# Side-chain recognition between a minibinder and an acylphosphatase

The starting design was an 87-residue, three-helix minibinder set against an acylphosphatase from Bacillota.

Target sequence: MKRYEVEVTGRVQGVGFRAFVEQTASQYPVTGTVQNRPEGSVVIQVQGEETEIEQFLAKVGQGNHFAKVEHMEKKEIPKKEKEGRFSTIY

Starting binder sequence: SEQERTDSDKIQELEQVLDDLAKSIKEKKDNMTEEEWKGYLTWLKWIRSELNRILPRARGRRARRIRRLLRELKPLFKILKEVAAAQ

Backbone model:
Amino acid sequence: MKRYEVEVTGRVQGVGFRAFVEQTASQYPVTGTVQNRPEGSVVIQVQGEETEIEQFLAKVGQGNHFAKVEHMEKKEIPKKEKEGRFSTIY
Amino acid sequence: SEQERTDSDKIQELEQVLDDLAKSIKEKKDNMTEEEWKGYLTWLKWIRSELNRILPRARGRRARRIRRLLRELKPLFKILKEVAAAQ
Repeated sequence: MKRYEVEVTGRVQGVGFRAFVEQTASQYPVTGTVQNRPEGSVVIQVQGEETEIEQFLAKVGQGNHFAKVEHMEKKEIPKKEKEGRFSTIY
Repeated sequence: SEQERTDSDKIQELEQVLDDLAKSIKEKKDNMTEEEWKGYLTWLKWIRSELNRILPRARGRRARRIRRLLRELKPLFKILKEVAAAQ
């Protein structure tokens, strides 16, 4: 069980990307958050087993019809206890 | 409150996604692949689940907005059911 912070850049704000990330996360055994940043990037925190996190991030990196992911930078961060879902922070 | 503001932002985002999905589903209903209608179905189920999660703590205008969005989902589910049955 690991936790990562992932900074996502590209055409990722104002195009339904946070909903896409949250909906995608519902298909994997992961928890975490997604949040827009003022400078135009999106920050994801994701926690789960390494393989599940990798599969989740691969799907996110594909983007959707409107969002185009240009770069994803991942760094490991401390785990959270008792995180039960994946949520958007507004 | 912070929860009320967060819920309002979430409902607004879900409504935008639903509006986009509704347009897409209606445009493609006569020419959907199996992968497409299953993907739409997954999206509609997720939206319904999120709206139902918020509804118990919603009051007044917010509750009415959620109930309206839940009603708007019904014809879209019906379209997908008909598309699936035709294949």

Structures were modelled, and computation rather than measurement decided whether an edit strengthened, weakened or maintained binding.

On binder helix 1, Asp9, Lys10 and Glu13 gathered around the target's terminal Tyr90, with Lys10 and Glu13 forming salt bridges to target Glu22 and Arg18, respectively. On helix 2, Trp43 and Trp46 covered the target helix from Ala19 to Gln23, while Glu50 and Arg53 met target Arg85. Each round edited the best binder so far, the incumbent, and was compared with it.

## Round 1: Trp43His/Trp46Gln

Both tryptophans rested on target Ala19 and Gln23, with Trp43 also reaching Phe20 and Trp46 reaching Glu22. Replacing them greatly reduced predicted binding, and no reliable pose emerged. The smaller, polar side chains probably covered the target helix poorly, although neither edit was isolated.

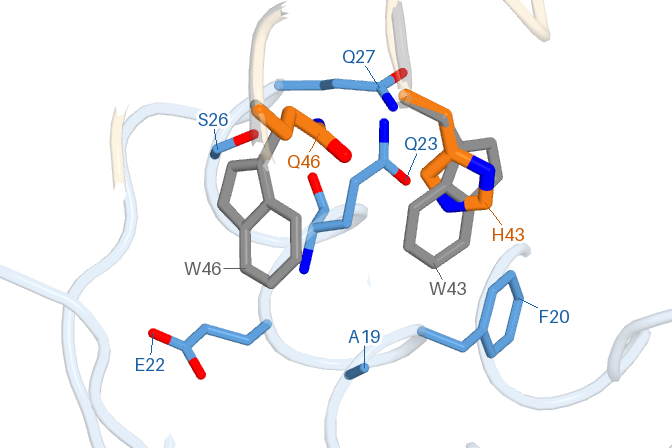
Trp43His/Trp46Gln laid onto the earlier pose, with old side chains gray, new ones orange, and target Ala19, Phe20, Glu22, Gln23, Ser26 and Gln27 blue. These views use one predicted model apiece and draw its polar contacts as dashes; some don't hold up in repeat predictions, and the text doesn't count them.

## Round 2: Glu13Asp/Glu35Lys

Glu13 paired with target Arg18, touched Ala19 and hydrogen-bonded to Tyr90; Glu35 had no stable partner on the target. The modelled interface deteriorated. Asp13 retained Arg18 and Tyr90 but lost Ala19, while binder Asp20 gained contact with target Phe66. Aspartate's shorter reach may have been responsible.

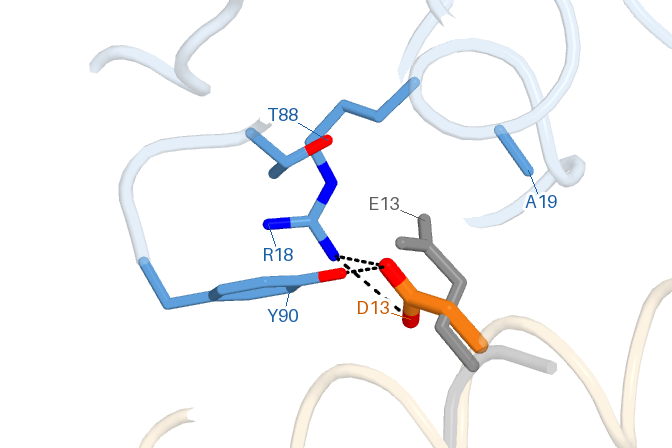
Glu13Asp with target Arg18, Ala19, Thr88 and Tyr90.

## Round 3: Arg53Val

Arg53 lay against target Arg85 despite their shared charge. With valine, predicted affinity decreased sharply and the binder could not be placed confidently. Arginines can stack their flat guanidinium groups, and a short, branched side chain presumably offered no substitute.

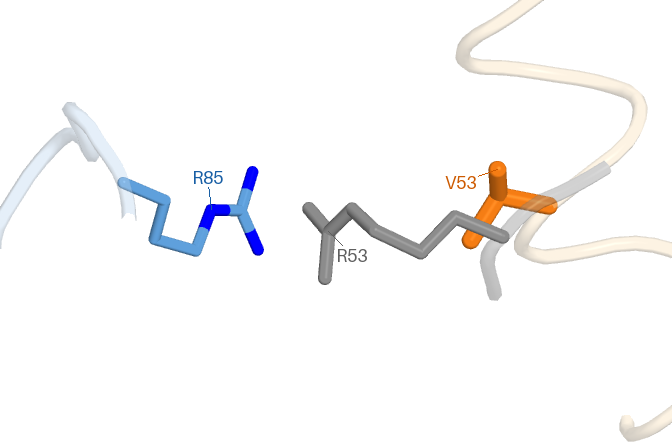
Arg53Val with target Arg85.

## Round 4: Glu13Ser

Serine replaced the glutamate that spanned target Arg18, Ala19 and Tyr90. The variant was far inferior by the score and lacked a dependable pose. Losing both charge and length appeared to cost more than shortening alone.

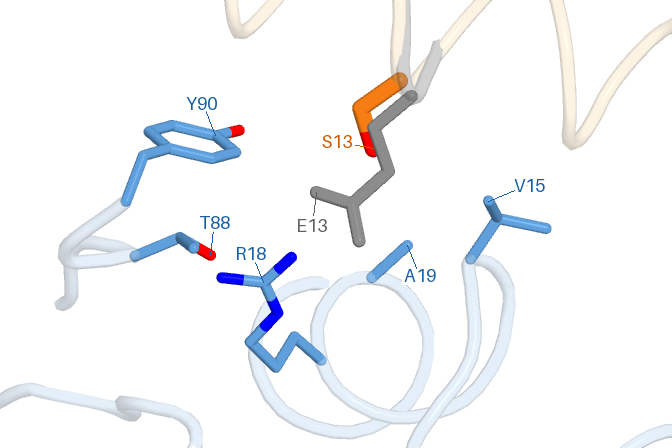
Glu13Ser with target Val15, Arg18, Ala19, Thr88 and Tyr90.

## Round 5: Glu50Gln/Arg53Lys

Glu50 sat near target Glu22 and formed a salt bridge with Arg85, which binder Arg53 also touched. Predicted binding was reduced. Gln50 only grazed Glu22, and Lys53 disengaged. Helix 1 gained contacts with target Gly14, Gly16 and Ala19, but these apparently did not compensate for releasing Arg85.

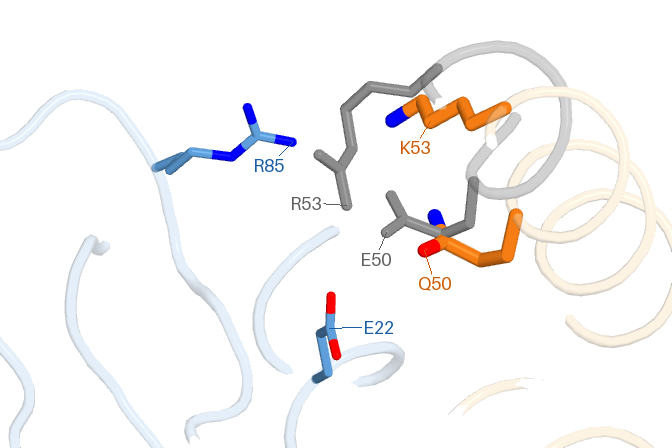
Glu50Gln/Arg53Lys with target Glu22 and Arg85.

## Round 6: Trp46Phe/Lys78Arg

Trp46 covered target Ala19, Glu22 and Gln23, whereas Lys78 on helix 3 made no lasting target contact. The modelled interface deteriorated severely, leaving the pose uncertain. Position 46 was the likelier cause, which suggested that a smaller aromatic ring could not replace the indole.

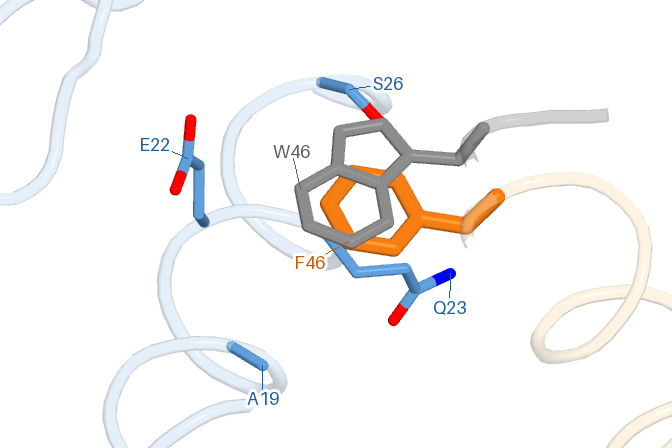
Trp46Phe with target Ala19, Glu22, Gln23 and Ser26.

## Round 7: Arg5Glu/Leu55Lys

Neither Arg5 on helix 1 nor Leu55 on helix 2 consistently touched the target. Predicted binding was essentially unchanged, and the incumbent stayed. The new residues also remained outside the interface, probably explaining why the altered charges were tolerated.

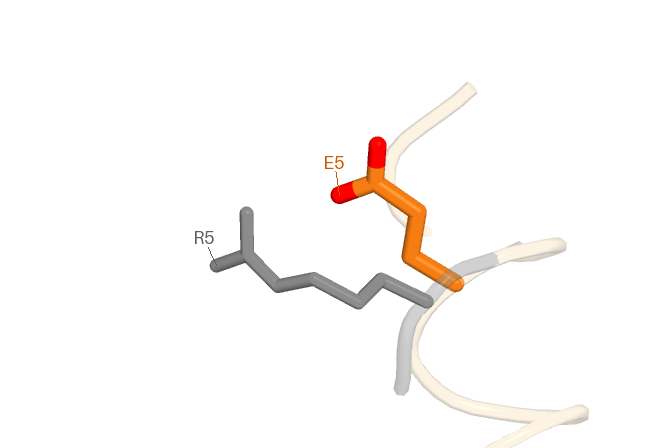
Arg5Glu, with no target residue close enough to draw.

## Round 8: Thr42Asn/Leu55Arg

On helix 2, Thr42 brushed target Gln23 and Gln27, and Leu55 had no target partner. Predicted affinity increased, and both edits were carried forward. Asn42 made the same light contacts and Arg55 added none, so the contacts did not explain the gain.

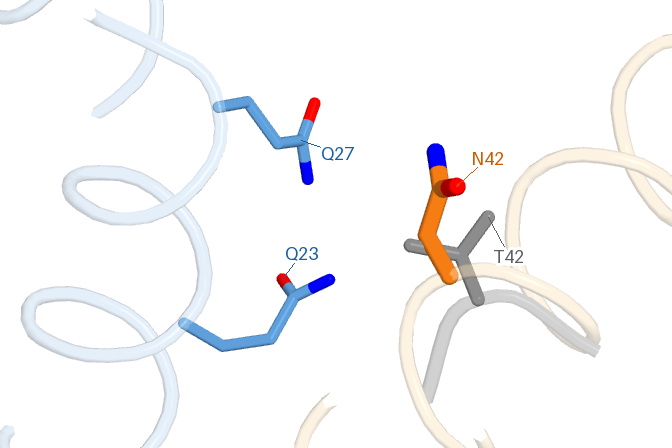
Thr42Asn with target Gln23 and Gln27.

## Round 9: Val17Leu

Val17 on helix 1 just reached target Ala19. Leucine proved inferior by the score. It touched Ala19 only faintly too, while binder Glu13 lost its packing there. The added bulk may have shifted the helix without improving the fit.

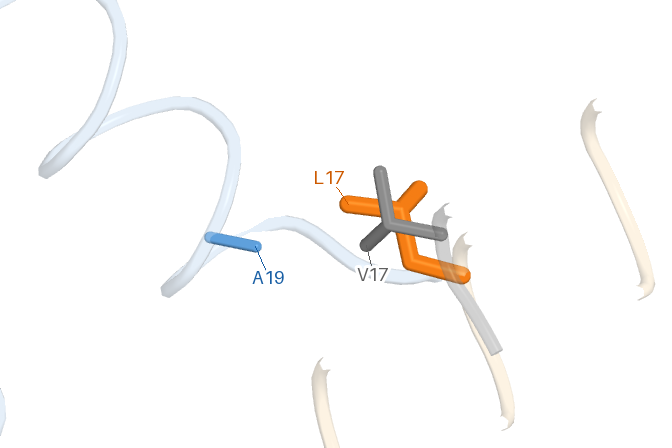
Val17Leu with target Ala19.

## Round 10: Glu13Asp

In this incumbent, Glu13 touched target Ala19, hydrogen-bonded to Tyr90 and lay near Glu22. Aspartate alone reduced predicted binding. It kept Tyr90 and formed a salt bridge with target Arg18 but no longer reached Ala19, again suggesting that length mattered as well as charge.

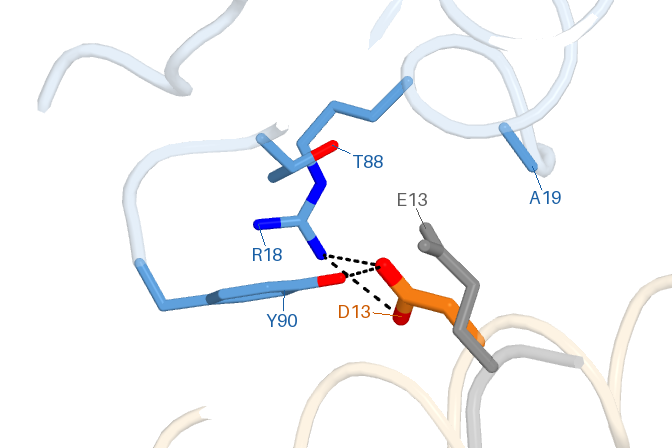
Glu13Asp with target Arg18, Ala19, Thr88 and Tyr90.

## Round 11: Asp9Glu/Trp43Met

Asp9 leaned on target Tyr90, and Trp43 on target Ala19, Phe20 and Gln23. The modelled interface improved, making this variant the incumbent. Glu9 kept Tyr90, and Met43 kept Ala19 and Gln23 but released Phe20; binder Glu13 also left Ala19. Flexible methionine or longer glutamate may have fitted better, but their effects could not be separated.

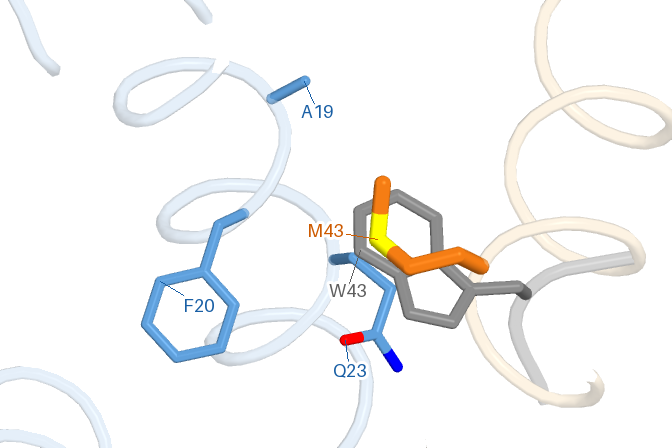
Trp43Met with target Ala19, Phe20 and Gln23.

## Round 12: Lys26Glu/Arg68Lys

Lys26 on helix 1 and Arg68 on helix 3 lay outside the interface. Predicted affinity stayed about level, and the edits were not retained. Neither replacement engaged the target, consistent with the lack of effect.

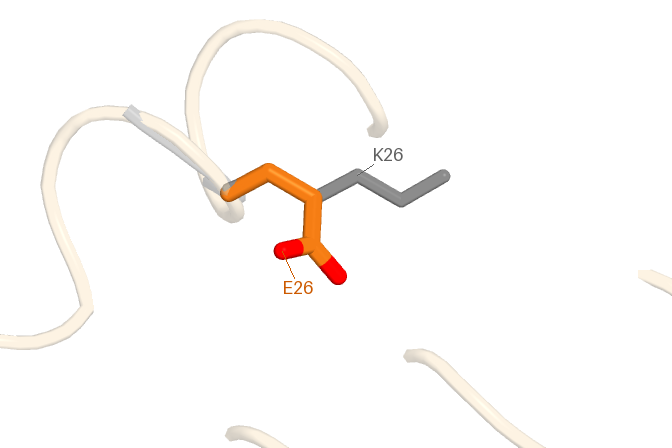
Lys26Glu, with no target residue near enough to show.

## Round 13: Val17Leu

Val17 now skimmed both Gly16 and Ala19 of the target. Predicted affinity again decreased with leucine. Both contacts remained marginal, although binder Ser24 gained packing against target Phe66. The contacts offered no clear explanation.

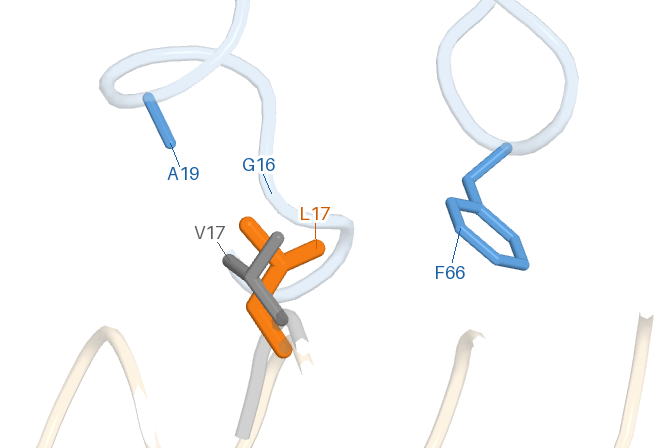
Val17Leu with target Gly16, Ala19 and Phe66.

## Round 14: Val17Leu/Pro75Lys

The same edit beside target Gly16 and Ala19 was combined with replacement of Pro75, a helix 3 residue outside the interface. Predicted binding was greatly reduced. Leu17 now met target Phe66, Lys75 found no partner, and binder Glu50 lost its salt bridge to target Arg85. Removing proline may have altered the helical bundle and compounded the cost of leucine.

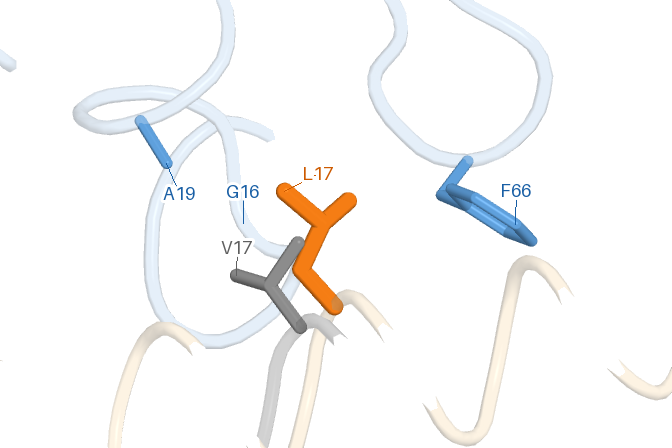
Val17Leu with target Gly16, Ala19 and Phe66.

## Round 15: Lys10Leu/Asn42Leu

Lys10 paired with target Glu22 and lay against Tyr90, while Asn42 grazed target Gln23 and Gln27. The double leucine variant was far inferior by the score, with no trustworthy pose. Loss of the salt bridge was a plausible cause, though a nonpolar residue beside two glutamines may have contributed.

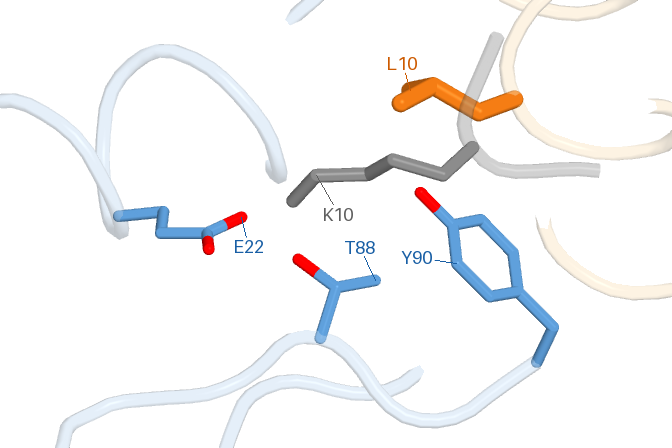
Lys10Leu with target Glu22, Thr88 and Tyr90.

## Round 16: Val17Arg/Asp20Thr

Val17 lightly touched target Gly16 and Ala19, and binder Asp20 rested on target Phe66. Predicted affinity decreased steeply, and the model settled on no convincing arrangement. Given the leucine results, arginine was probably too large for position 17, but Thr20 could have shared the blame.

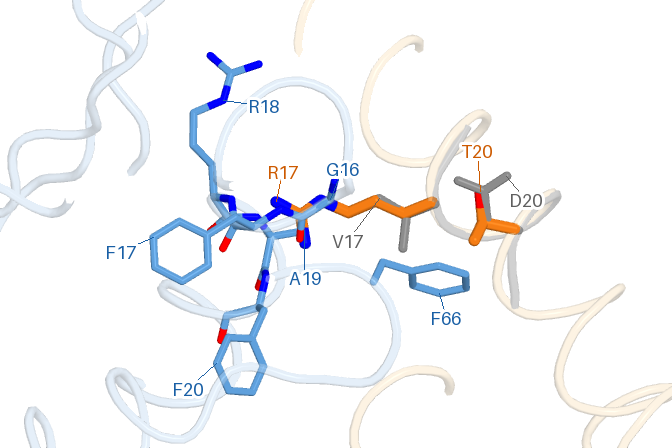
Val17Arg/Asp20Thr laid onto the earlier pose, with target Gly16, Phe17, Arg18, Ala19, Phe20 and Phe66.

## Round 17: Lys10His/Glu50Gly

Lys10 and Glu50 formed salt bridges to target Glu22 and Arg85, respectively. The modelled interface deteriorated drastically and the pose became unreliable. Both ion pairs were presumably lost, and glycine may also have loosened helix 2.

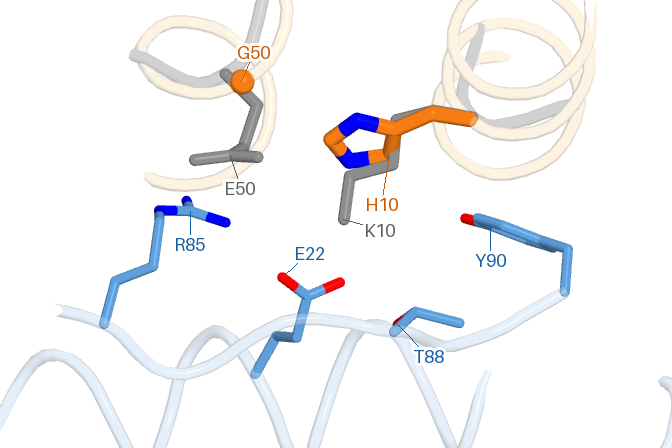
Lys10His/Glu50Gly laid onto the earlier pose, with target Glu22, Arg85, Thr88 and Tyr90.

## Round 18: Thr6Tyr

Thr6, early in helix 1, touched target Tyr90. Tyrosine greatly improved predicted binding and entered the incumbent. It kept that contact and hydrogen-bonded to the backbone of target Thr88, while binder Lys10 gained a hydrogen bond to Tyr90. The long ring probably carried its hydroxyl to a strand that threonine could not reach.

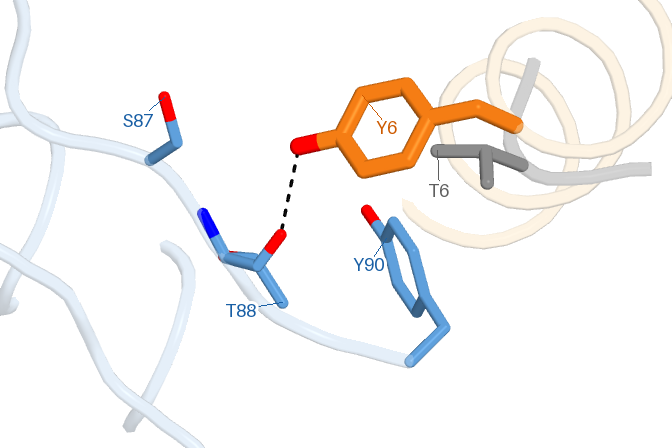
Thr6Tyr with target Ser87, Thr88 and Tyr90.

## Round 19: Tyr6His/Arg53Asn

Tyr6 engaged target Thr88 and Tyr90, and Arg53 lay against target Arg85. The variant was far inferior by the score. His6 preserved both of tyrosine's contacts, but Asn53 left Arg85. Binder Lys10 also lost its hydrogen bond to Tyr90, and Val17 its packing on target Ala19. Earlier rounds pointed to position 53, although histidine may have added to the loss.

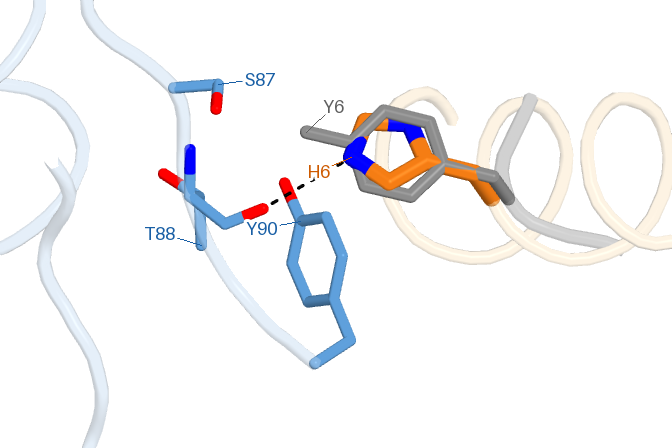
Tyr6His with target Ser87, Thr88 and Tyr90.

## The final design: Thr6Tyr/Asp9Glu/Thr42Asn/Trp43Met/Leu55Arg

The incumbent from round 18 was the best overall, far superior to the start by the score and with a confidently predicted interface.

Final binder sequence: SEQERYDSEKIQELEQVLDDLAKSIKEKKDNMTEEEWKGYLNMLKWIRSELNRIRPRARGRRARRIRRLLRELKPLFKILKEVAAAQ

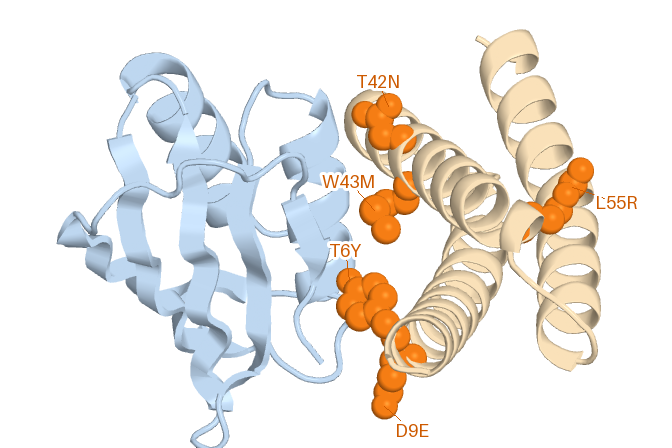
The final complex, with the target pale blue, the binder pale orange and side chains that differ from the start as orange spheres.

## What the target wants from a binder

The predictions favored a first helix that surrounded target Tyr90 with positions 6, 9, 10 and 13. Tyrosine at 6, reaching the backbone of target Thr88, gave the only gain traceable to a single edit. It was joined by an acidic residue at 9, lysine at 10 opposite target Glu22, and glutamate at 13 near target Arg18. Further along, compact valine at 17 suited target Ala19, while binder Asp20 and Ser24 met target Phe66.

On the second helix, the predictions favored tryptophan at 46 and a nonpolar partner such as methionine at 43 over target Ala19 and Gln23. Glutamate at 50 and arginine at 53 together held target Arg85, so that neighboring positive charges were not in themselves a flaw to remove.

The predictions argued against shortening residue 13, enlarging residue 17 or replacing Arg53. On evidence from paired edits, they also disfavored shrinking Trp46 or removing the charges at 10 and 50.